Client: The target is a putative quinol monooxygenase from Vibrio. The site runs across helices and strands, mixing acidic and basic side chains with hydrophobic patches and exposed backbone. How does a nanobody satisfy all of those at once?

The target sequence is: MSEKTLTCVAVFAAREGKAQQLKEILDNLVIHTRKEPGCLSYEVFTSTENNQRFLVNELYKSKADFEYHSNTPYLKALQRELPKLAEEADIRTY

The starting nanobody is: QVQLVESGGGLVQAEGSLRLSCLVSGDVDSTASMGWYRQAPGKQREFVARIYINDFTFYADSVRGRFTISKDNSKKTLYLQMGSLQPEDTAVYYCRLYSSRDYWGQGTQVTVSS

Consultant: It has to cover the nonpolar patches while supplying partners for any polar groups it buries. Every structure and binding outcome here is computed, not measured. Each variant is compared with the parent, meaning the best design so far, and numbering runs sequentially along each chain, with no antibody scheme.

Client: In the binder's CDR2 loop, Tyr52 rests against the target's Ile91. Does Y52V make the binder less effective?

Consultant: Yes, it is predicted to be far less effective. No reliable bound arrangement emerges. Short, branched valine may fit poorly against this strand, but that is only an inference.

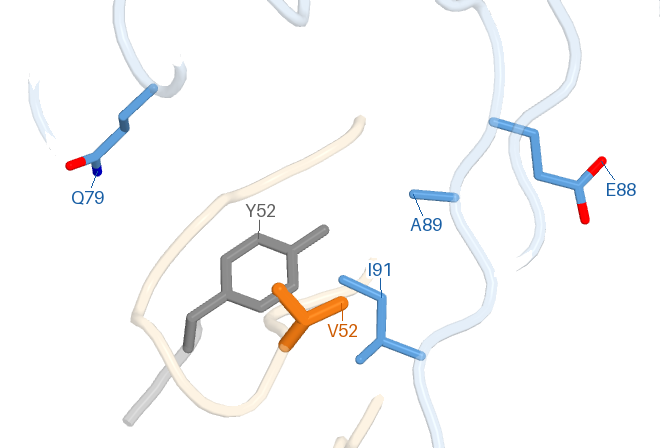
Y52V is shown with the old side chain in gray, the new one in orange, and target residues Gln79, Glu88, Ala89 and Ile91 in blue. In every panel, a dashed line is a polar contact in that particular model; some don't hold up in repeat predictions, and the text doesn't count them.

Client: Thr31 in CDR1 nestles among the target's Leu6, Lys63, Phe66 and Thr93, hydrogen bonding to that threonine. What is the outlook for complex formation with T31Y?

Consultant: It is predicted to be strongly disfavoured. The binder cannot be placed with confidence, and I suspect tyrosine is too large for this niche.

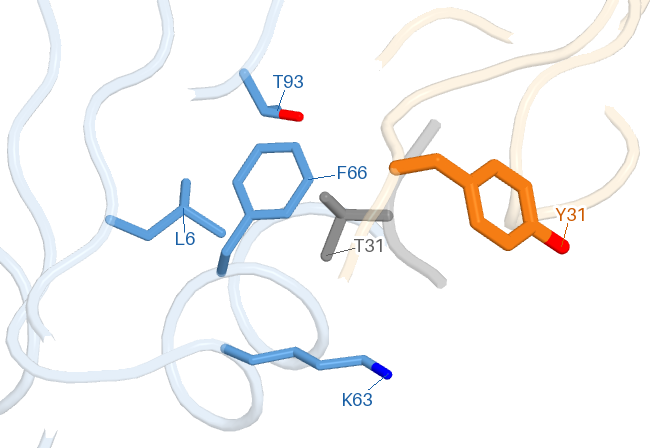
T31Y is shown with target residues Leu6, Lys63, Phe66 and Thr93.

Client: Phe58 in CDR2 lies against the target's Leu82, Pro83, Glu87 and Glu88. What happens if we go with F58S?

Consultant: Predicted binding gets much weaker, with no dependable complex to inspect. Small, polar serine probably cannot cover the surface that the phenyl ring spans.

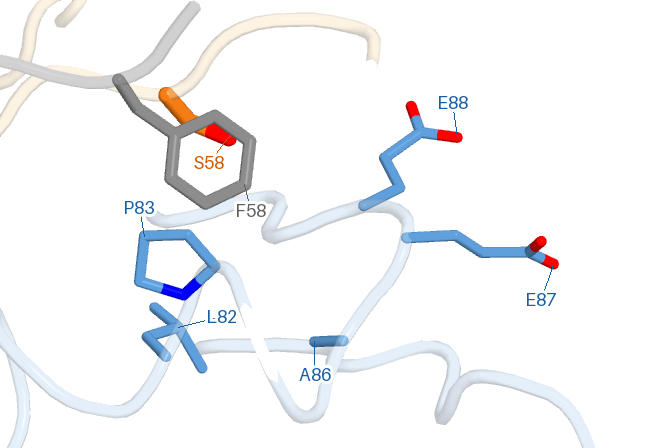
F58S is shown with target residues Leu82, Pro83, Ala86, Glu87 and Glu88.

Client: Back at the binder's Thr31, with its hydrogen bond to the target's Thr93, what does T31F do to binding?

Consultant: It is expected to weaken binding greatly, and the binder's placement is uncertain. Like tyrosine, phenylalanine replaces a compact hydroxyl side chain with a ring, so crowding and the lost bond are both plausible causes.

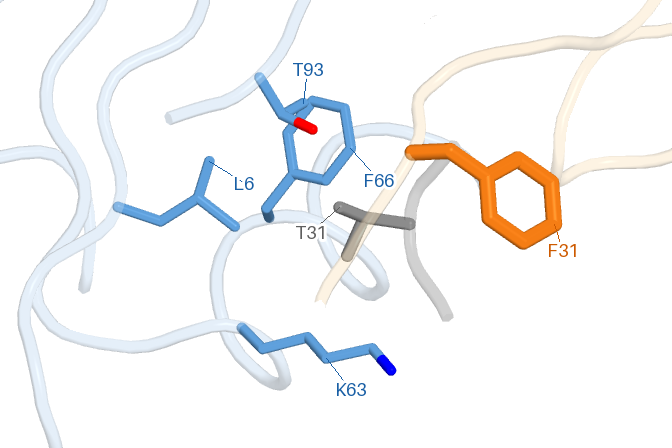
T31F is shown with target residues Leu6, Lys63, Phe66 and Thr93.

Client: Asp29 in CDR1 only grazes the target's Lys63 and Thr93. Does D29G render the binder less effective?

Consultant: Yes, far less in the prediction, which gives no trustworthy complex. Such light contacts don't explain that. Glycine may loosen the loop, or the negative charge may matter near that lysine.

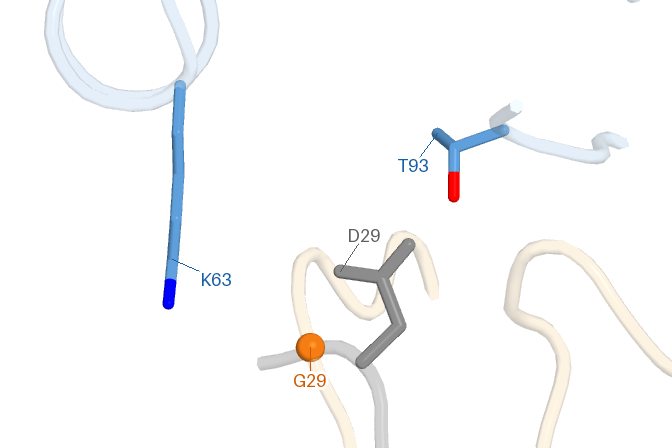
D29G is shown with target residues Lys63 and Thr93.

Client: Predict the outcome of Y52E, which replaces the binder's ring against the target's Ile91 with an acid.

Consultant: It is predicted to leave complex formation about the same, so the parent stays. Glu52 just brushes the target's Gln79 and Ile91, while the target's Glu88 loses its packing with binder Phe47 and its salt bridge to binder Arg50. The ring seems dispensable in this parent, though the contacts don't explain why glutamate is tolerated and valine isn't.

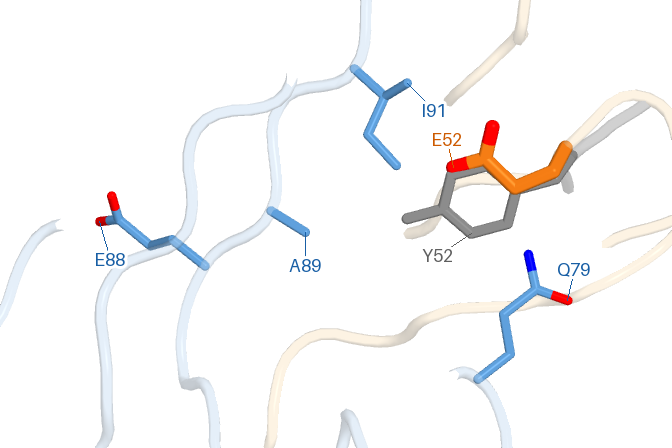
Y52E is shown with target residues Gln79, Glu88, Ala89 and Ile91.

Client: Arg50 in CDR2 makes that salt bridge and hydrogen bonds to the target backbone at Ala89 and Ile91. What happens with R50K?

Consultant: Modelled binding is roughly unchanged, and the change isn't kept. Lys50 retains the bridge and the Ala89 bond but drops the Ile91 bond. The binder's Tyr37 and Tyr98 gain contact with target Glu88, while its Ile53 leaves target Ser70. Keeping the positive charge may be enough here.

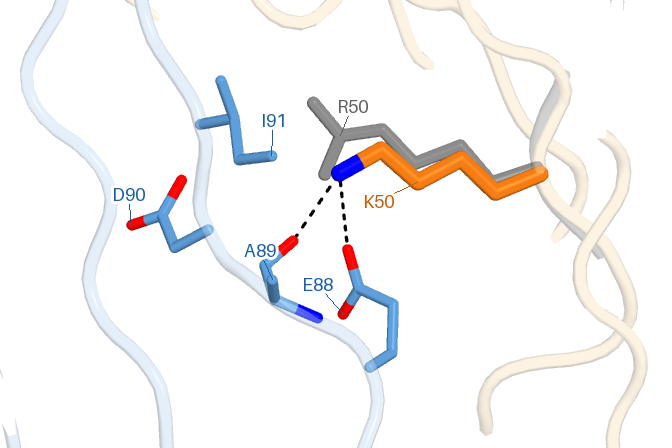
R50K is shown with target residues Glu88, Ala89, Asp90 and Ile91.

Client: Phe56 in CDR2 leans on Gln79 in a target helix. What does F56P do to binding?

Consultant: It sharply weakens predicted binding, leaving no convincing bound structure. Proline removes the broad aromatic face and restricts the backbone, and either could unsettle this loop.

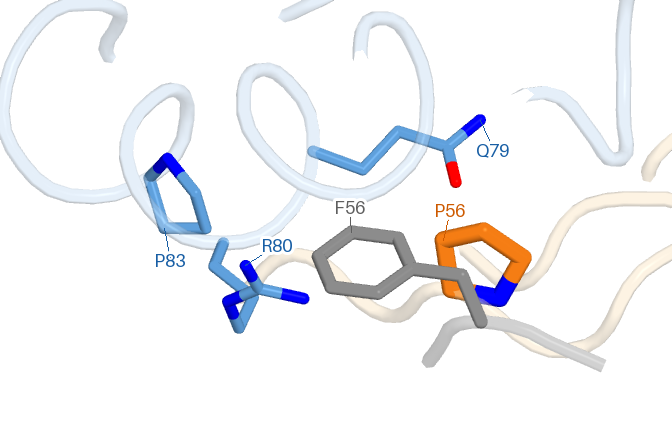
F56P is shown with target residues Gln79, Arg80 and Pro83.

Client: Asn54 in CDR2 sits against the target's Ser70, hydrogen bonding to its backbone and to target Gln79. Is the binder less effective with N54S?

Consultant: Yes, it is computed to be much less effective. The bound geometry is unresolved, but serine probably cannot bridge those partners as the amide does.

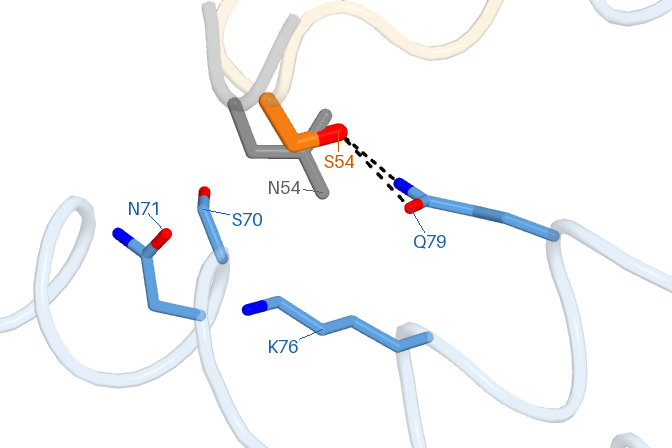
N54S is shown with target residues Ser70, Asn71, Lys76 and Gln79.

Client: T31H puts a polar ring where the binder's threonine meets the target's Leu6, Lys63, Phe66 and Thr93. How should complex formation respond?

Consultant: It is predicted to be heavily disfavoured, with no credible placement. Histidine can hydrogen bond yet fares like tyrosine and phenylalanine, which suggests that size and shape are the constraint.

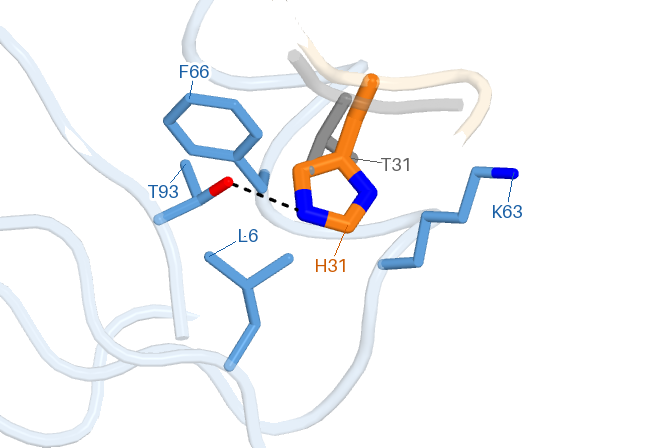
T31H is shown with target residues Leu6, Lys63, Phe66 and Thr93.

Client: And what happens if we go with N54H, where the binder's amide links the target's Ser70 and Gln79?

Consultant: Binding is expected to get far weaker, and no clear complex forms in the model. Neither serine nor histidine substitutes, so this spot probably depends on asparagine's particular spacing of donor and acceptor.

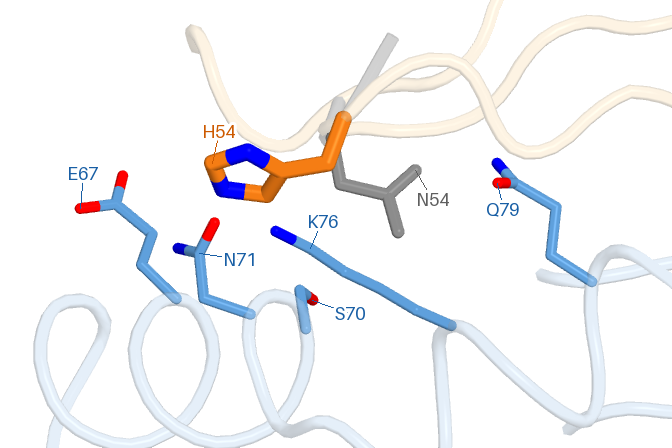
N54H is shown with target residues Glu67, Ser70, Asn71, Lys76 and Gln79.

Client: Arg101 in CDR3 has no lasting contact with the target. What does R101P do to binding?

Consultant: It strengthens predicted binding, and this variant becomes the parent. Pro101 has no regular partner either, but the interface shifts. Binder Arg50 switches its salt bridge from target Glu88 to Asp90, binder Tyr52 hydrogen bonds to the target's Ile91 backbone, and binder Phe58 reaches target Ala89. The binder's Thr31 and Phe47 let go of the target's Phe66 and Glu88, respectively. Proline may stiffen CDR3 and reseat the binder, though removing a positive charge could also contribute.

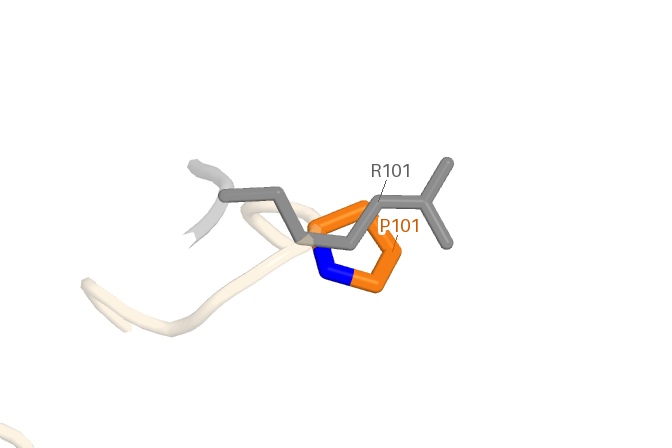
R101P is shown with no target residue close enough to be drawn.

Client: Ser99 in CDR3 makes a backbone hydrogen bond with the target's Arg92. Does S99F make the new parent less effective?

Consultant: Yes, by a wide margin in the prediction, and the binder has no settled position. A backbone bond could in principle survive the swap, so I suspect the bulky ring displaces the loop.

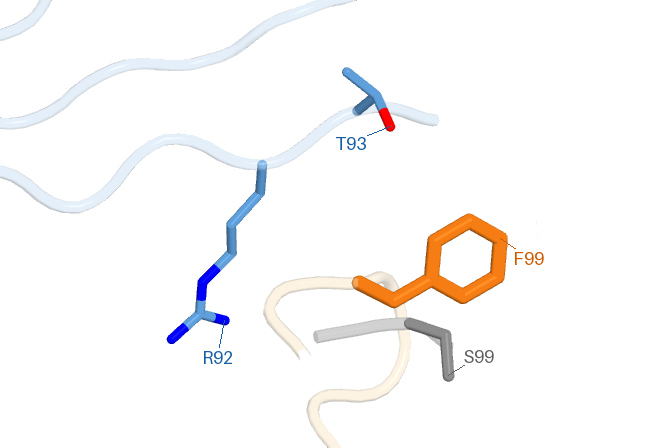
S99F is shown with target residues Arg92 and Thr93.

Client: Its neighbour Ser100 only skims the target's Arg92 and Tyr94. Predict the outcome of S100N on complex formation.

Consultant: Complex formation is predicted to be favoured, so S100N joins R101P in the parent. Asn100 hydrogen bonds to the target's Arg92 and Thr93 backbone, and lies against its Tyr94. The longer amide side chain apparently reaches partners at the end of this strand that serine hardly engages.

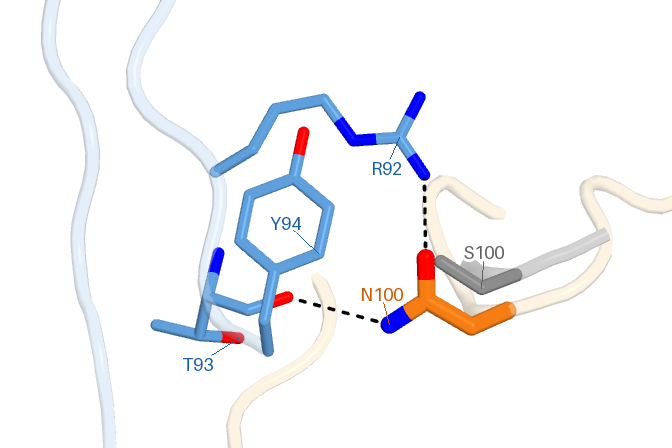
S100N is shown with target residues Arg92, Thr93 and Tyr94.

Client: The binder's Phe58 now covers the target's Glu87, Glu88 and Ala89. What happens if we go with F58Y?

Consultant: Computed binding gets much weaker. Tyr58 hydrogen bonds to the target's Arg15 and the backbone of its Ala86 and Glu88, and the ring trades target Ala89 for Pro83. The binder's Phe47 and Arg50 return to Glu88, but its Phe56 loses target Leu82 and its Asn100 loses the bond to target Arg92. Accommodating the hydroxyl may pull the binder out of a better seating, so new hydrogen bonds need not mean a net gain.

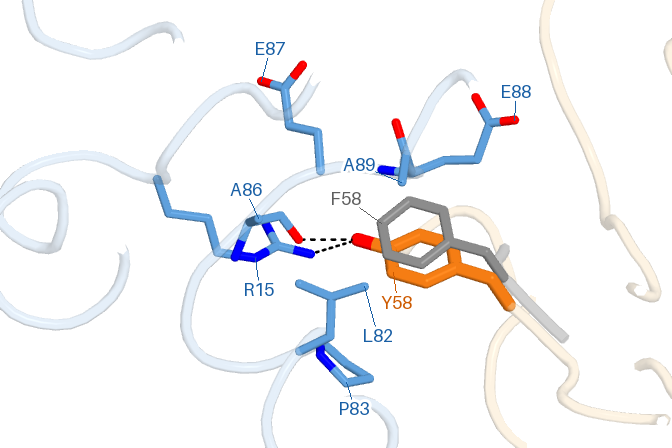
F58Y is shown with target residues including Arg15, Pro83, Ala86, Glu87, Glu88 and Ala89.

Client: In this parent, Tyr52 both rests on the target's Ile91 and bonds to its backbone. What does Y52E do to binding here?

Consultant: It greatly weakens modelled binding. Glu52 makes only glancing contact with the target's Gln79 and Ile91. Despite some new packing elsewhere, the binder's Ser99 and Asn100 lose their bonds to target Arg92, and its Phe56 slides from target Leu82 to Pro83. The same change is neutral in the starting design, so tyrosine probably matters more once it bonds to the strand.

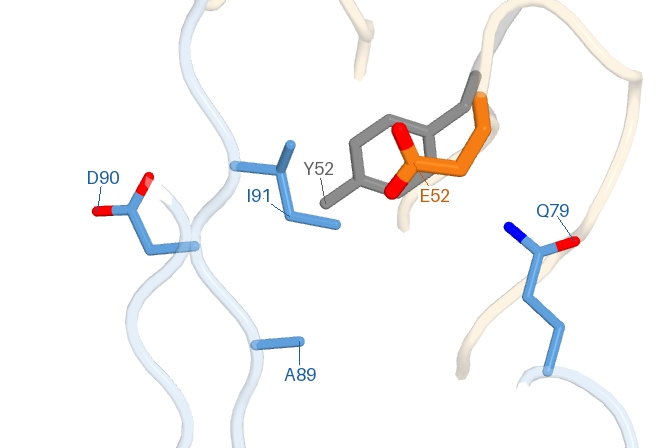
Y52E is shown with target residues Gln79, Ala89, Asp90 and Ile91.

Client: The binder's Arg50 pairs with target Asp90 and bonds to the Ile91 backbone, but sits near the target's similarly charged Arg92. Does R50Y render the binder less effective?

Consultant: Yes, it is predicted to be far less effective. Tyr50 lies against Ile91 without the salt bridge or backbone bond. Packing shifts elsewhere, and binder Asn100 loses its bond to Arg92. Given that lysine is tolerated in the starting design, a positive charge here seems worth the nearby repulsion.

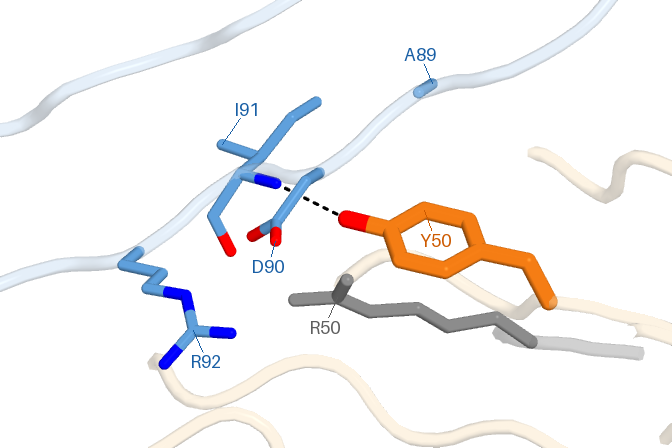
R50Y is shown with target residues Ala89, Asp90, Ile91 and Arg92.

Client: The binder's Phe56 now contacts the target's Gln79 and Leu82. What do you predict for complex formation with F56Q?

Consultant: It is predicted to be strongly disfavoured, without a reliable structure to examine. Glutamine lacks proline's backbone restriction and still fares badly, which points to the missing hydrophobic ring as the likely shared cause.

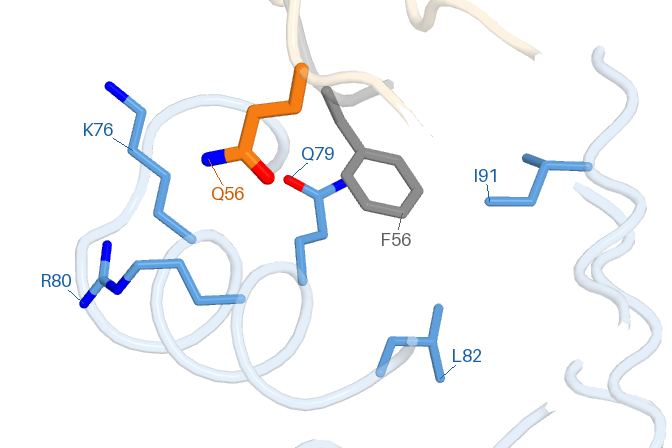
F56Q is shown with target residues Lys76, Gln79, Arg80, Leu82 and Ile91.

Client: Ser30 in CDR1 hydrogen bonds to the target's Lys63. What happens to binding with S30T?

Consultant: It is expected to get weaker, so the parent stays. Thr30 loses that bond and only brushes the target's Lys63 and Glu67. The added methyl group may turn the hydroxyl away from the lysine.

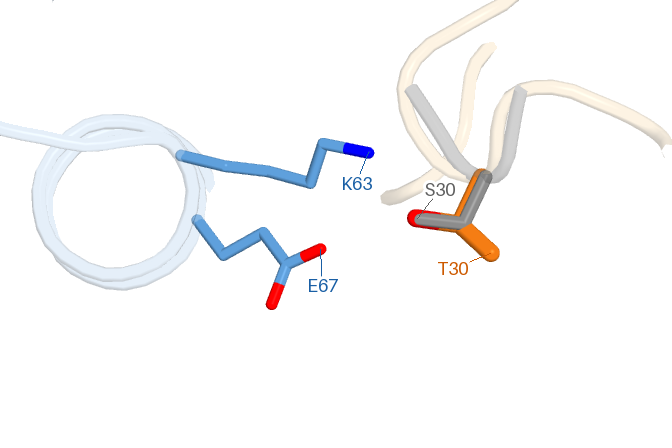
S30T is shown with target residues Lys63 and Glu67.

Client: Which design comes out best overall?

Consultant: The one carrying R101P and S100N. It is predicted to bind far better than the starting nanobody, with moderate confidence in the modelled interface.

Its sequence is: QVQLVESGGGLVQAEGSLRLSCLVSGDVDSTASMGWYRQAPGKQREFVARIYINDFTFYADSVRGRFTISKDNSKKTLYLQMGSLQPEDTAVYYCRLYSNPDYWGQGTQVTVSS

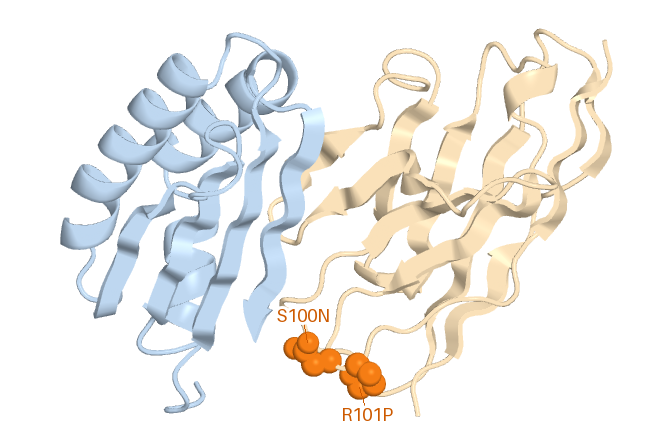
The whole final complex is shown with the target in pale blue, the binder in pale orange, and the binder's changed side chains, Pro101 and Asn100, as orange spheres.

Client: So what does this target want from a binder?

Consultant: Along the target strand from Asp90 to Tyr94, the predictions favour well-placed polar partners: a positive side chain at binder position 50, tyrosine at 52 and asparagine at 100, with proline at 101 perhaps shaping the loop. The target's Arg92 looks important, since the binder's Tyr98, Ser99, Asn100 and Asp102 all engage it and several poorer variants lose bonds to it.

Across the helices and neighbouring surface, they favour phenylalanine at binder positions 56 and 58 for packing, asparagine at 54 to link the target's Ser70 and Gln79, and the compact hydroxyl side chains of binder Ser30 and Thr31 for the target's Lys63 and Thr93.

On the binder, they argue against rings at 31 or 99, glycine at 29, valine at 52, and even modest swaps such as F58Y, N54S or S30T. They also caution against assuming that a tolerated change, such as Y52E, stays tolerated once the parent has changed.